# Reading a nanobody interface, one mutation after another

An arginine, long and positively charged, stands among small alanines on a helix near the start of the target, an HTH cro/C1-type domain-containing protein from Alphaproteobacteria. The binder is a 117-residue nanobody with the usual variable loops, CDR1, CDR2 and CDR3.

Target sequence: MTPSQCRAARALVAMSQDRLAEASGVAKRTIASFEKEGRQPYERTIAALRDALESAGVEFIAENGGGAGVRLKNGVE

Starting nanobody: EVQLVESGGGLVQPGRSLTLSCAASGSISDSDGLGWYRQAPGKQRELVAAILEDATYYADSVKGRFTISRDNAKNSIYLQMNSLRPEDTALYYCARKLETNVNYLYWGQGTQVTVSS

Here is the predicted structure of the unmutated complex.
Amino acid sequence: MTPSQCRAARALVAMSQDRLAEASGVAKRTIASFEKEGRQPYERTIAALRDALESAGVEFIAENGGGAGVRLKNGVE
Amino acid sequence: EVQLVESGGGLVQPGRSLTLSCAASGSISDSDGLGWYRQAPGKQRELVAAILEDATYYADSVKGRFTISRDNAKNSIYLQMNSLRPEDTALYYCARKLETNVNYLYWGQGTQVTVSS
Repeated sequence: MTPSQCRAARALVAMSQDRLAEASGVAKRTIASFEKEGRQPYERTIAALRDALESAGVEFIAENGGGAGVRLKNGVE
Repeated sequence: EVQLVESGGGLVQPGRSLTLSCAASGSISDSDGLGWYRQAPGKQRELVAAILEDATYYADSVKGRFTISRDNAKNSIYLQMNSLRPEDTALYYCARKLETNVNYLYWGQGTQVTVSS
């Protein structure tokens, strides 16, 4: 999960950094630093953020040749 | 209270610019997840740009060319599209997400953008 994907996922599910912190157990300061492409968190921290966003209804897409993306798991609703 | 109406689409030549507008029937706020999606014939709908508070996202295919913005005072969301390409041809939808519940994602009717010589 990239910083850009994290920003996109939060927008798709209307989740503030504060709410992501509550849902993931990751400090808001860590989330803000990650999204500004500053300090790279540990892999387990990125996984916690990704798991919280996936539980909120986001699907992360690996793209070959075009970069990674995000979508809603039930985007047709 | 939640209706979205897109405008500003049209037929343009490659390399030209368009500005899409999306009018919301109710007040929009920084806590709303706002976005622009597009769907070309025979393709899946894809997220083009999104904004939540001060955080923005752009798909790699449009990064550097498109800019999302909003004006809460005018209840409006914008997509500035520069350096348009034929592959940008699609029906463009404005979207608004009020909460983390999928059932509260609202869509406009779409505005057609066609980029062709």

Every verdict on binding here, like every structure, is computed rather than measured. Residues are numbered sequentially along each chain, not by an antibody scheme. Each round mutates the parent sequence, meaning the best design so far, and is judged against it.

## Round 1: Tyr57Gln + Glu99Met

What does Tyr57Gln + Glu99Met do to the starting nanobody?

The pair is predicted to weaken binding. In the parent sequence, Tyr57 of CDR2 rests on target Ser4 and Ala8, while Glu99 of CDR3 grazes target Ala14. The variant cannot be placed reliably, so its contacts are unknown. Losing the aromatic ring may cost packing, but either mutation could be responsible.

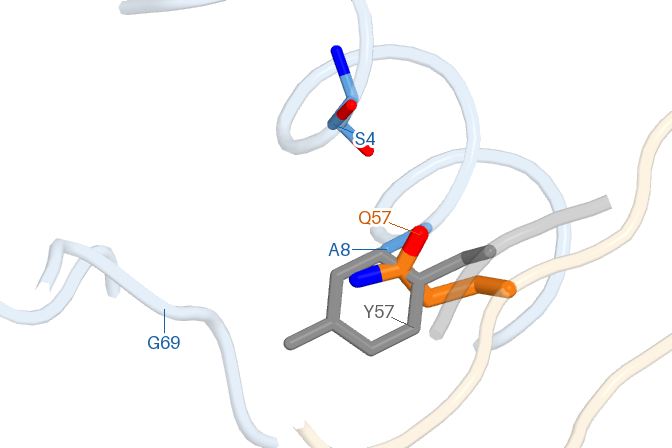
Tyr57Gln is shown with the old side chain in gray, the new one in orange, and target Ser4, Ala8 and Gly69 in blue. The close-ups each come from a single predicted structure, whose polar contacts are dashed; only those that persist from model to model count as bonds in the text.

## Round 2: Ala50Tyr + Tyr57Phe

How does CDR2 respond to Ala50Tyr + Tyr57Phe?

This combination is expected to hurt. Binder Ala50 lies just within reach of target Ala11, so a tyrosine there may be too bulky. Phe57 keeps the ring and gives up only a hydroxyl. Without a trustworthy pose or separate variants, the effects cannot be untangled.

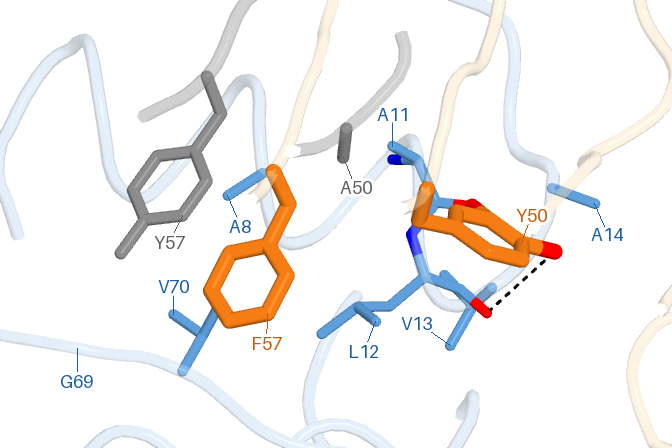
Ala50Tyr + Tyr57Phe appears with target residues including Ala8, Ala11, Leu12 and Val70.

## Round 3: Ile51Asn

Does Ile51Asn, in CDR2, make a difference?

Predicted binding stays about the same, and the mutation is not kept. Binder Ile51 only brushes target Ala11, which suggests it has little contact to lose. The variant's pose is uncertain, so the role of Asn51 is unknown.

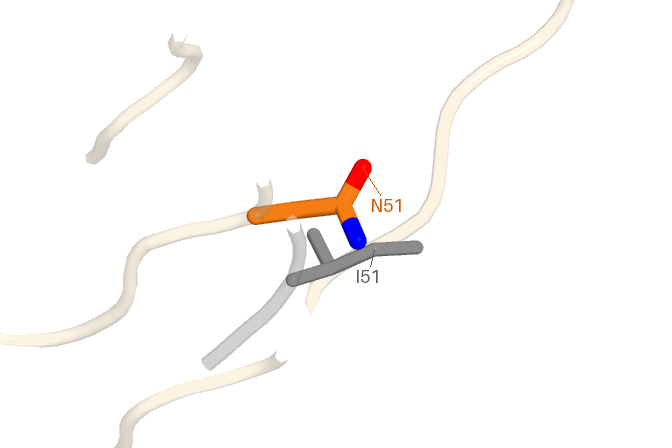
Ile51Asn is shown with no target residue near enough to draw.

## Round 4: Glu53Leu

What happens when Glu53Leu swaps a CDR2 acid for a hydrophobic side chain?

The swap is expected to reduce affinity. Binder Glu53 makes only glancing contact with target Ser16, and the variant has no dependable pose, so contacts do not explain the result. The negative charge may be useful near target Arg10.

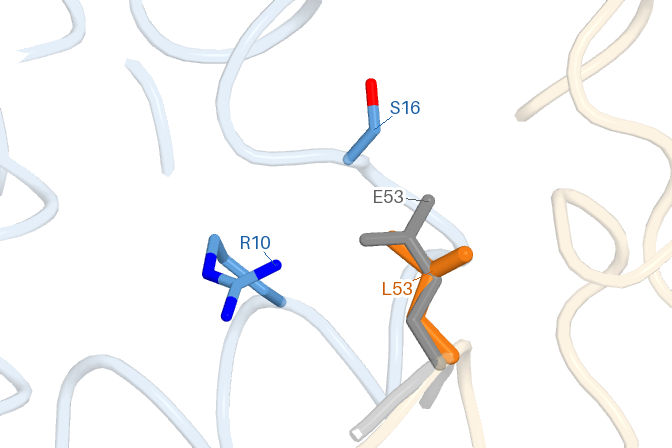
Glu53Leu is drawn beside target Arg10 and Ser16.

## Round 5: Lys97Met

How does Lys97Met, which removes a charge from CDR3, fare?

It is predicted to leave binding essentially unchanged, so the parent sequence stands. Binder Lys97 lies against target Val13 and Ala14, whereas Met97 retains only Ala14.

The pose also shifts. Binder Glu53 gains a salt bridge to target Arg10, and binder Ala50 and Leu52 settle on target Ala11 and Ser16, respectively. Meanwhile Leu52 leaves target Arg10 and Ala11, and binder Thr56 loses its backbone hydrogen bond to target Arg7. Gains and losses plausibly cancel.

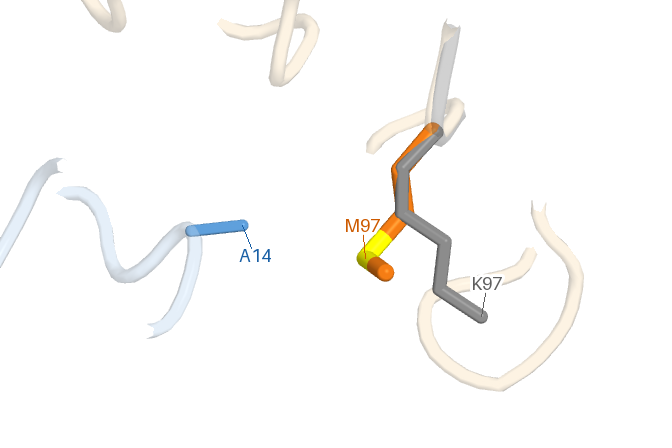
Lys97Met is shown near target Ala14, with the old binder laid onto the new pose.

## Round 6: Glu53Lys + Val102Asn

What follows from Glu53Lys + Val102Asn?

Together they are predicted to destabilize the complex. In the parent sequence, Glu53 skims target Ser16 and Val102 of CDR3 has no lasting target contact. No reliable pose emerges for the variant. Repulsion between the new lysine and target Arg10 is plausible, though this round does not isolate it.

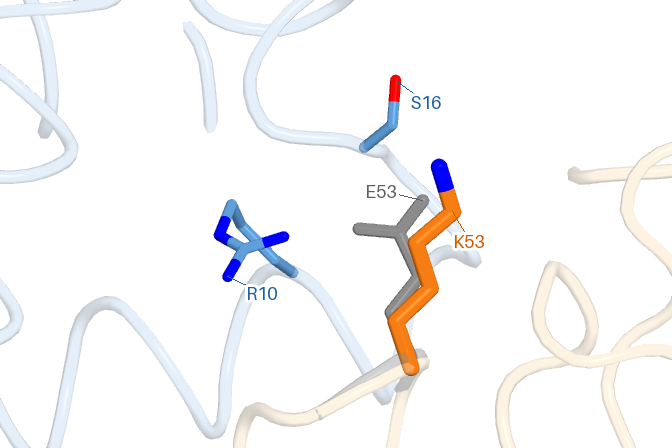
Glu53Lys appears with target Arg10 and Ser16, with the variant laid onto the earlier design's pose.

## Round 7: Glu99Tyr

What is the effect of placing an aromatic ring in CDR3 through Glu99Tyr?

The mutation is predicted to strengthen binding, and it joins the parent sequence. Where Glu99 hardly reaches target Ala14, Tyr99 makes a backbone hydrogen bond to target Arg19. A backbone bond needs no particular side chain, so the tyrosine probably acts by changing how the loop sits.

The nanobody moves as well. Its Glu53 forms a salt bridge with target Arg10, and both Glu53 and Leu52 meet target Ser16. In exchange, Leu52 leaves target Arg10 and Ala11, and framework Leu47 leaves target Leu12.

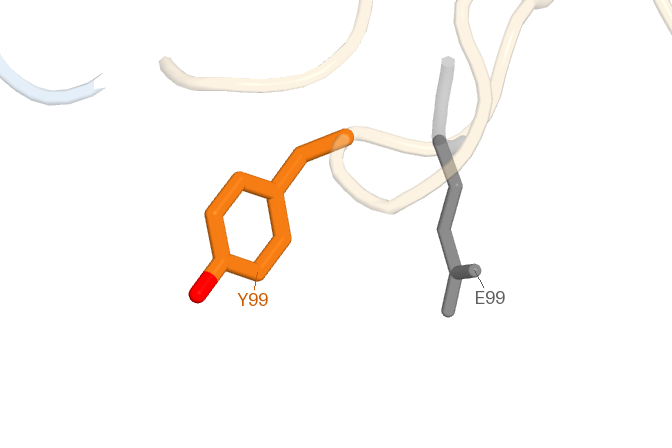
Glu99Tyr is shown with the old binder laid onto the new pose and no target residue close enough to draw.

## Round 8: Ala55Trp + Tyr57Val

How does redistributing bulk in CDR2 with Ala55Trp + Tyr57Val turn out?

It is expected to hurt badly. In the current parent sequence, Ala55 sits against target Arg7, and Tyr57 covers the nonpolar patch of target Ala11, Leu12 and Val70. Tryptophan may crowd the first spot and valine may underfill the second, but the variant has no credible pose to confirm either.

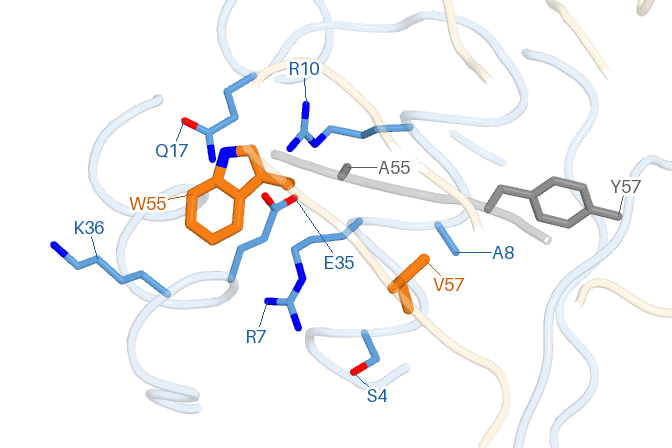
Ala55Trp + Tyr57Val is drawn with target residues including Ser4, Arg7, Ala8 and Arg10.

## Round 9: Leu52Ile

Does Leu52Ile, an exchange of isomers in CDR2, matter?

Yes: it is expected to enhance affinity, and it is carried forward. Binder Leu52 contacts target Ala14, Met15 and Ser16, and Ile52 keeps these while adding target Arg10 and Ala11. Isoleucine branches closer to the backbone, which may fit the same hydrophobic volume more snugly where the target's helix gives way to a loop.

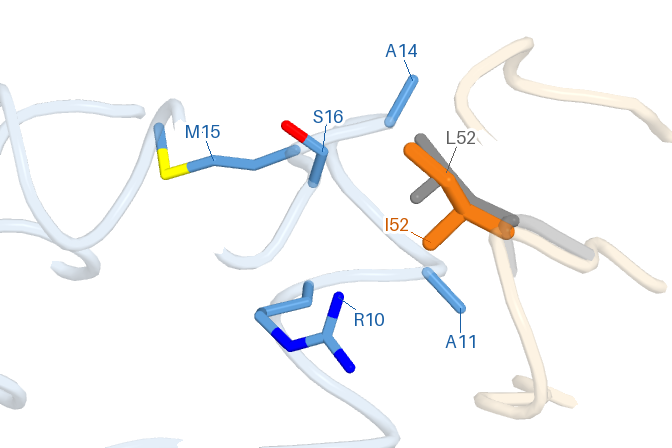
Leu52Ile is shown among target Arg10, Ala11, Ala14, Met15 and Ser16.

## Round 10: Thr100Ser + Val102Pro

What does Thr100Ser + Val102Pro do in CDR3?

The pair is predicted to stabilize the complex, and both mutations enter the parent sequence. Binder position 100 has no persistent target contact before or after. Val102 leans on target Arg19, which Pro102 merely grazes, so contacts do not account for the gain. Proline restricts the backbone and might steady the loop, but neither mutation can be credited alone.

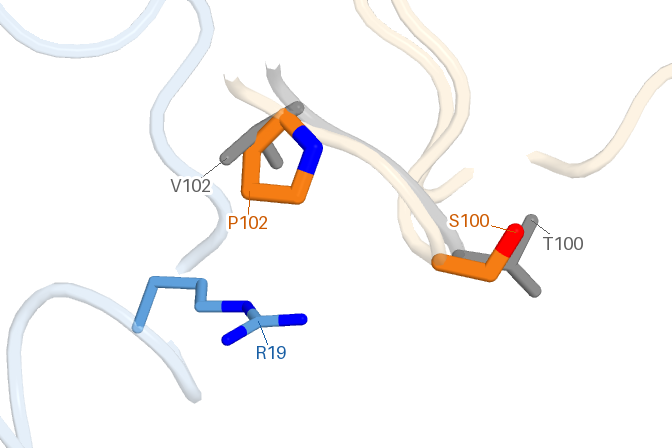
Thr100Ser + Val102Pro appears with target Arg19.

## Round 11: Ala55Asp

How does another acid in CDR2, from Ala55Asp, affect the complex?

It is predicted to weaken binding sharply. Asp55 keeps alanine's contact with target Arg7 and adds a salt bridge to target Arg10, but it also approaches the like charge of target Glu35.

In the shifted pose, binder Ile52 and Glu53 leave target Ser16, and binder Ala50 leaves target Ala11. New contacts, including binder Thr56's backbone hydrogen bond to target Arg7, apparently fail to compensate. Repulsion and displacement seem to outweigh the added salt bridge.

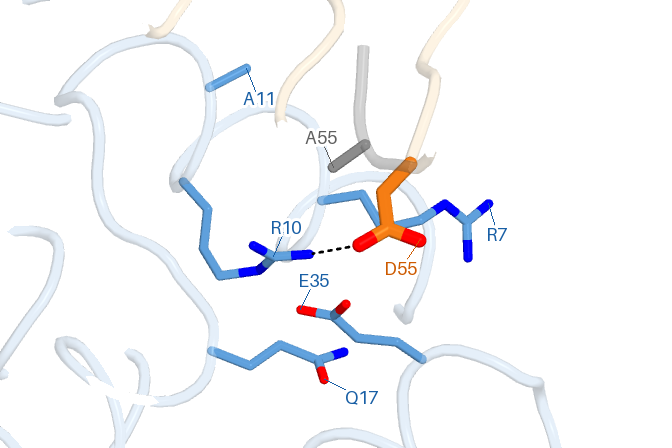
Ala55Asp is drawn with target Arg7, Arg10, Ala11, Gln17 and Glu35.

## Round 12: Ser31Tyr + Tyr57Glu

What comes of Ser31Tyr + Tyr57Glu, spanning CDR1 and CDR2?

These mutations are expected to reduce affinity greatly. Tyr31 rests on target Ser16, which Ser31 only brushes. Glu57 forms a salt bridge with target Arg7 and touches Ser4 and Ala8, but gives up tyrosine's hold on target Ala11, Leu12 and Val70.

As the pose moves, binder Ala50, Ile52 and Glu53 lose contacts, while binder Lys97, Leu105 and Trp107 gain others. Uncovering the nonpolar patch is a likely cost, although Tyr31 may contribute.

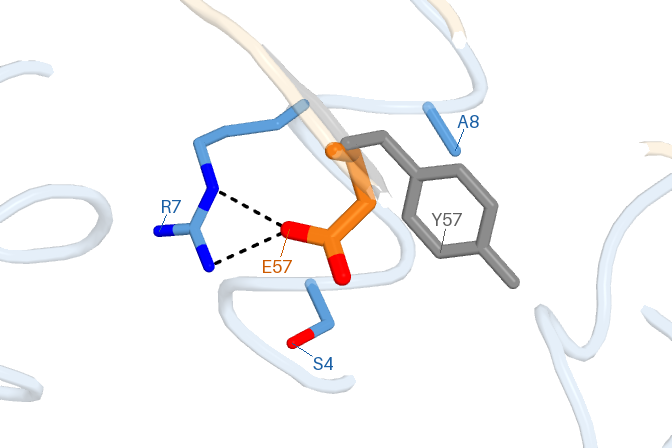
Tyr57Glu is shown with target Ser4, Arg7 and Ala8, with the old binder laid onto the new pose.

## Round 13: Ala50Gly + Ile52His

Where does Ala50Gly + Ile52His, in CDR2, leave the design?

The pair is predicted to destabilize the complex severely. In the parent sequence both positions touch target Ala11, and Ile52 extends across target Ala14, Met15 and Ser16. Glycine removes a methyl group and histidine brings a polar ring, so either could spoil the fit. The variant's placement is too uncertain to say more.

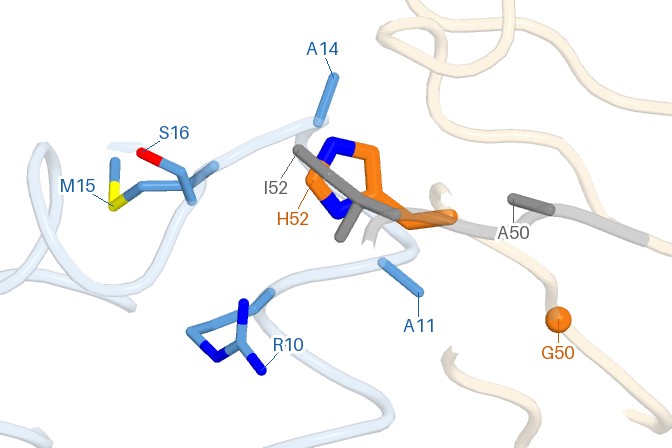
Ala50Gly + Ile52His appears among target Arg10, Ala11, Ala14, Met15 and Ser16.

## Round 14: Asp54Tyr + Tyr99Thr

What happens with Asp54Tyr + Tyr99Thr?

This pairing is expected to hurt considerably. Position 54 in CDR2 makes no sustained target contact with either side chain. By now, binder Tyr99 lies against target Ser16 and Arg19, hydrogen-bonds to target Asp18 and retains its backbone bond to Arg19. Thr99 touches only target Ala14, and the pose shifts, costing binder Ala50, Ile52 and Glu53 contacts. Position 99 is the likelier cause, though it is not tested alone.

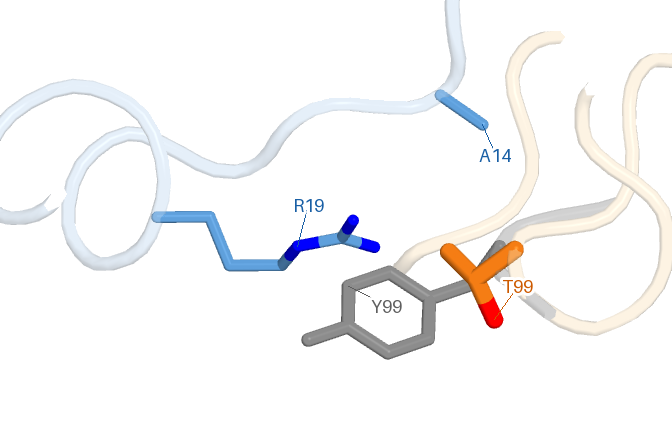
Tyr99Thr is drawn with target Ala14 and Arg19, with the old binder laid onto the new pose.

## Round 15: Glu53His

How does Glu53His compare with the parent sequence?

It is predicted to weaken binding greatly. Binder Glu53 forms a salt bridge with target Arg10, lies along target Ser16 and Gln17, and hydrogen-bonds to the Gln17 backbone. His53 scarcely reaches Ser16. The nanobody shifts, regaining some contacts of the starting design while its Ala50 and Tyr57 leave target Ala11. As with leucine and lysine here, the likely shortcoming is the missing carboxylate.

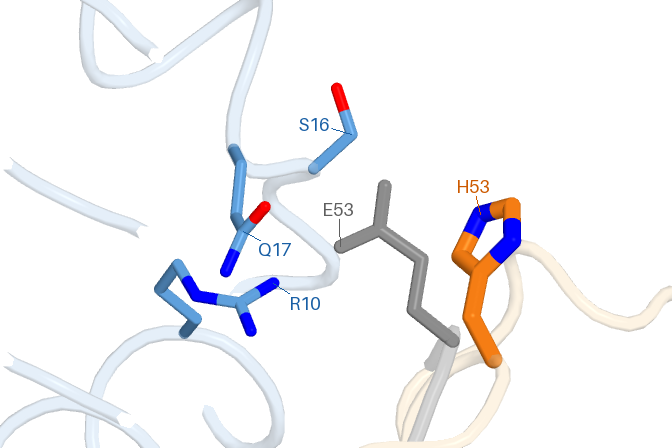
Glu53His is shown beside target Arg10, Ser16 and Gln17.

## Round 16: Gly33Val

What does adding a side chain to CDR1 through Gly33Val do?

The mutation is expected to reduce affinity steeply. Gly33 has only faint contact with target Ala14. Val33 presses against it, but binder Ile52 loses its own contact with that alanine. The branched side chain seems to intrude on packing that CDR2 already provides.

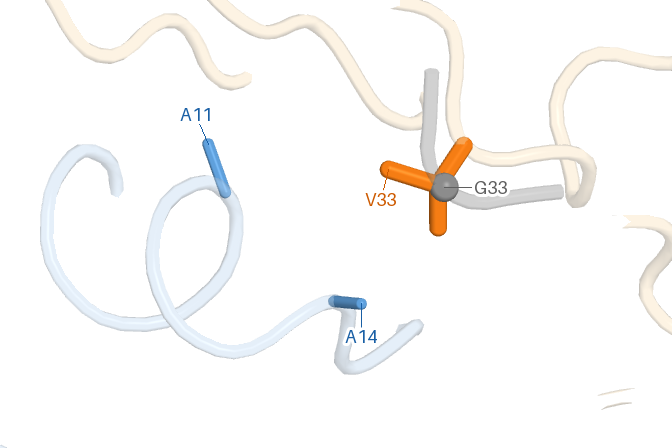
Gly33Val appears with target Ala11 and Ala14.

## Round 17: Gly33Ala + Tyr99Phe

How does Gly33Ala + Tyr99Phe, adding a methyl group and removing a hydroxyl, fare?

It is predicted to destabilize the complex, and the parent sequence is retained. Ala33 sits against target Ala14, which glycine only skims. Phe99 preserves the backbone hydrogen bond to target Arg19 but loses the bond to target Asp18 and the packing on Ser16 and Arg19. The missing hydroxyl, crowding at binder position 33, or both could be responsible.

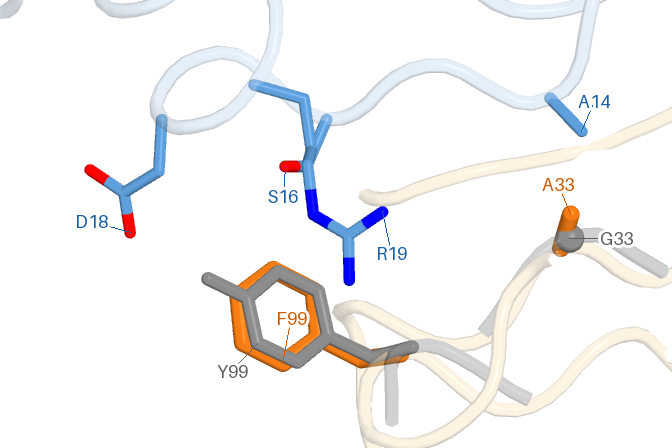
Gly33Ala + Tyr99Phe is drawn with target Ala14, Ser16, Asp18 and Arg19.

## The design with Leu52Ile + Glu99Tyr + Thr100Ser + Val102Pro

The best design of the series carries the mutations from rounds 7, 9 and 10. It is predicted to bind far more strongly than the start, with moderate confidence in the modelled interface.

Final nanobody: EVQLVESGGGLVQPGRSLTLSCAASGSISDSDGLGWYRQAPGKQRELVAAIIEDATYYADSVKGRFTISRDNAKNSIYLQMNSLRPEDTALYYCARKLYSNPNYLYWGQGTQVTVSS

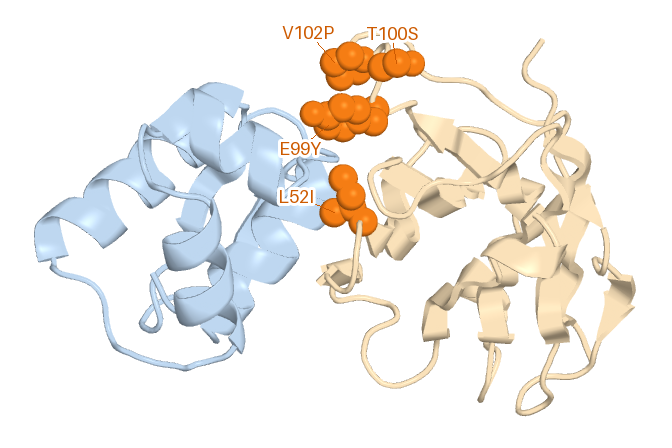
The whole final complex is shown with the target in pale blue, the binder in pale orange, and side chains that differ from the start as orange spheres.

## What this target wants from a binder

The predictions favor a CDR2 that combines compact nonpolar packing with a well-placed acid. Binder position 52 prefers isoleucine to leucine against target Ala11, Ala14, Met15 and Ser16. Position 53 prefers glutamate, which reaches target Arg10 and the Gln17 backbone. Binder Ala50 and Ala55 fit against target Ala11 and Arg7, respectively, while Tyr57 covers target Ala8, Ala11, Leu12 and Val70. The evidence for positions 50 and 57 comes only from paired mutations.

In CDR3, the predictions favor tyrosine at 99, offering a ring to target Ser16 and Arg19 and a hydrogen bond to target Asp18. Ser100 and Pro102 are expected to help as a pair. Binder Lys97 touches target Ala14, although methionine does about as well there in the starting design.

The predictions argue against removing the acid at binder position 53, adding one at 55 near target Glu35, or enlarging Gly33. Less directly, they also disfavor replacing Tyr57 or Tyr99. A new salt bridge or packing contact appears to be a poor trade when it pulls CDR2 away from the target's stretch between Ala11 and Gln17.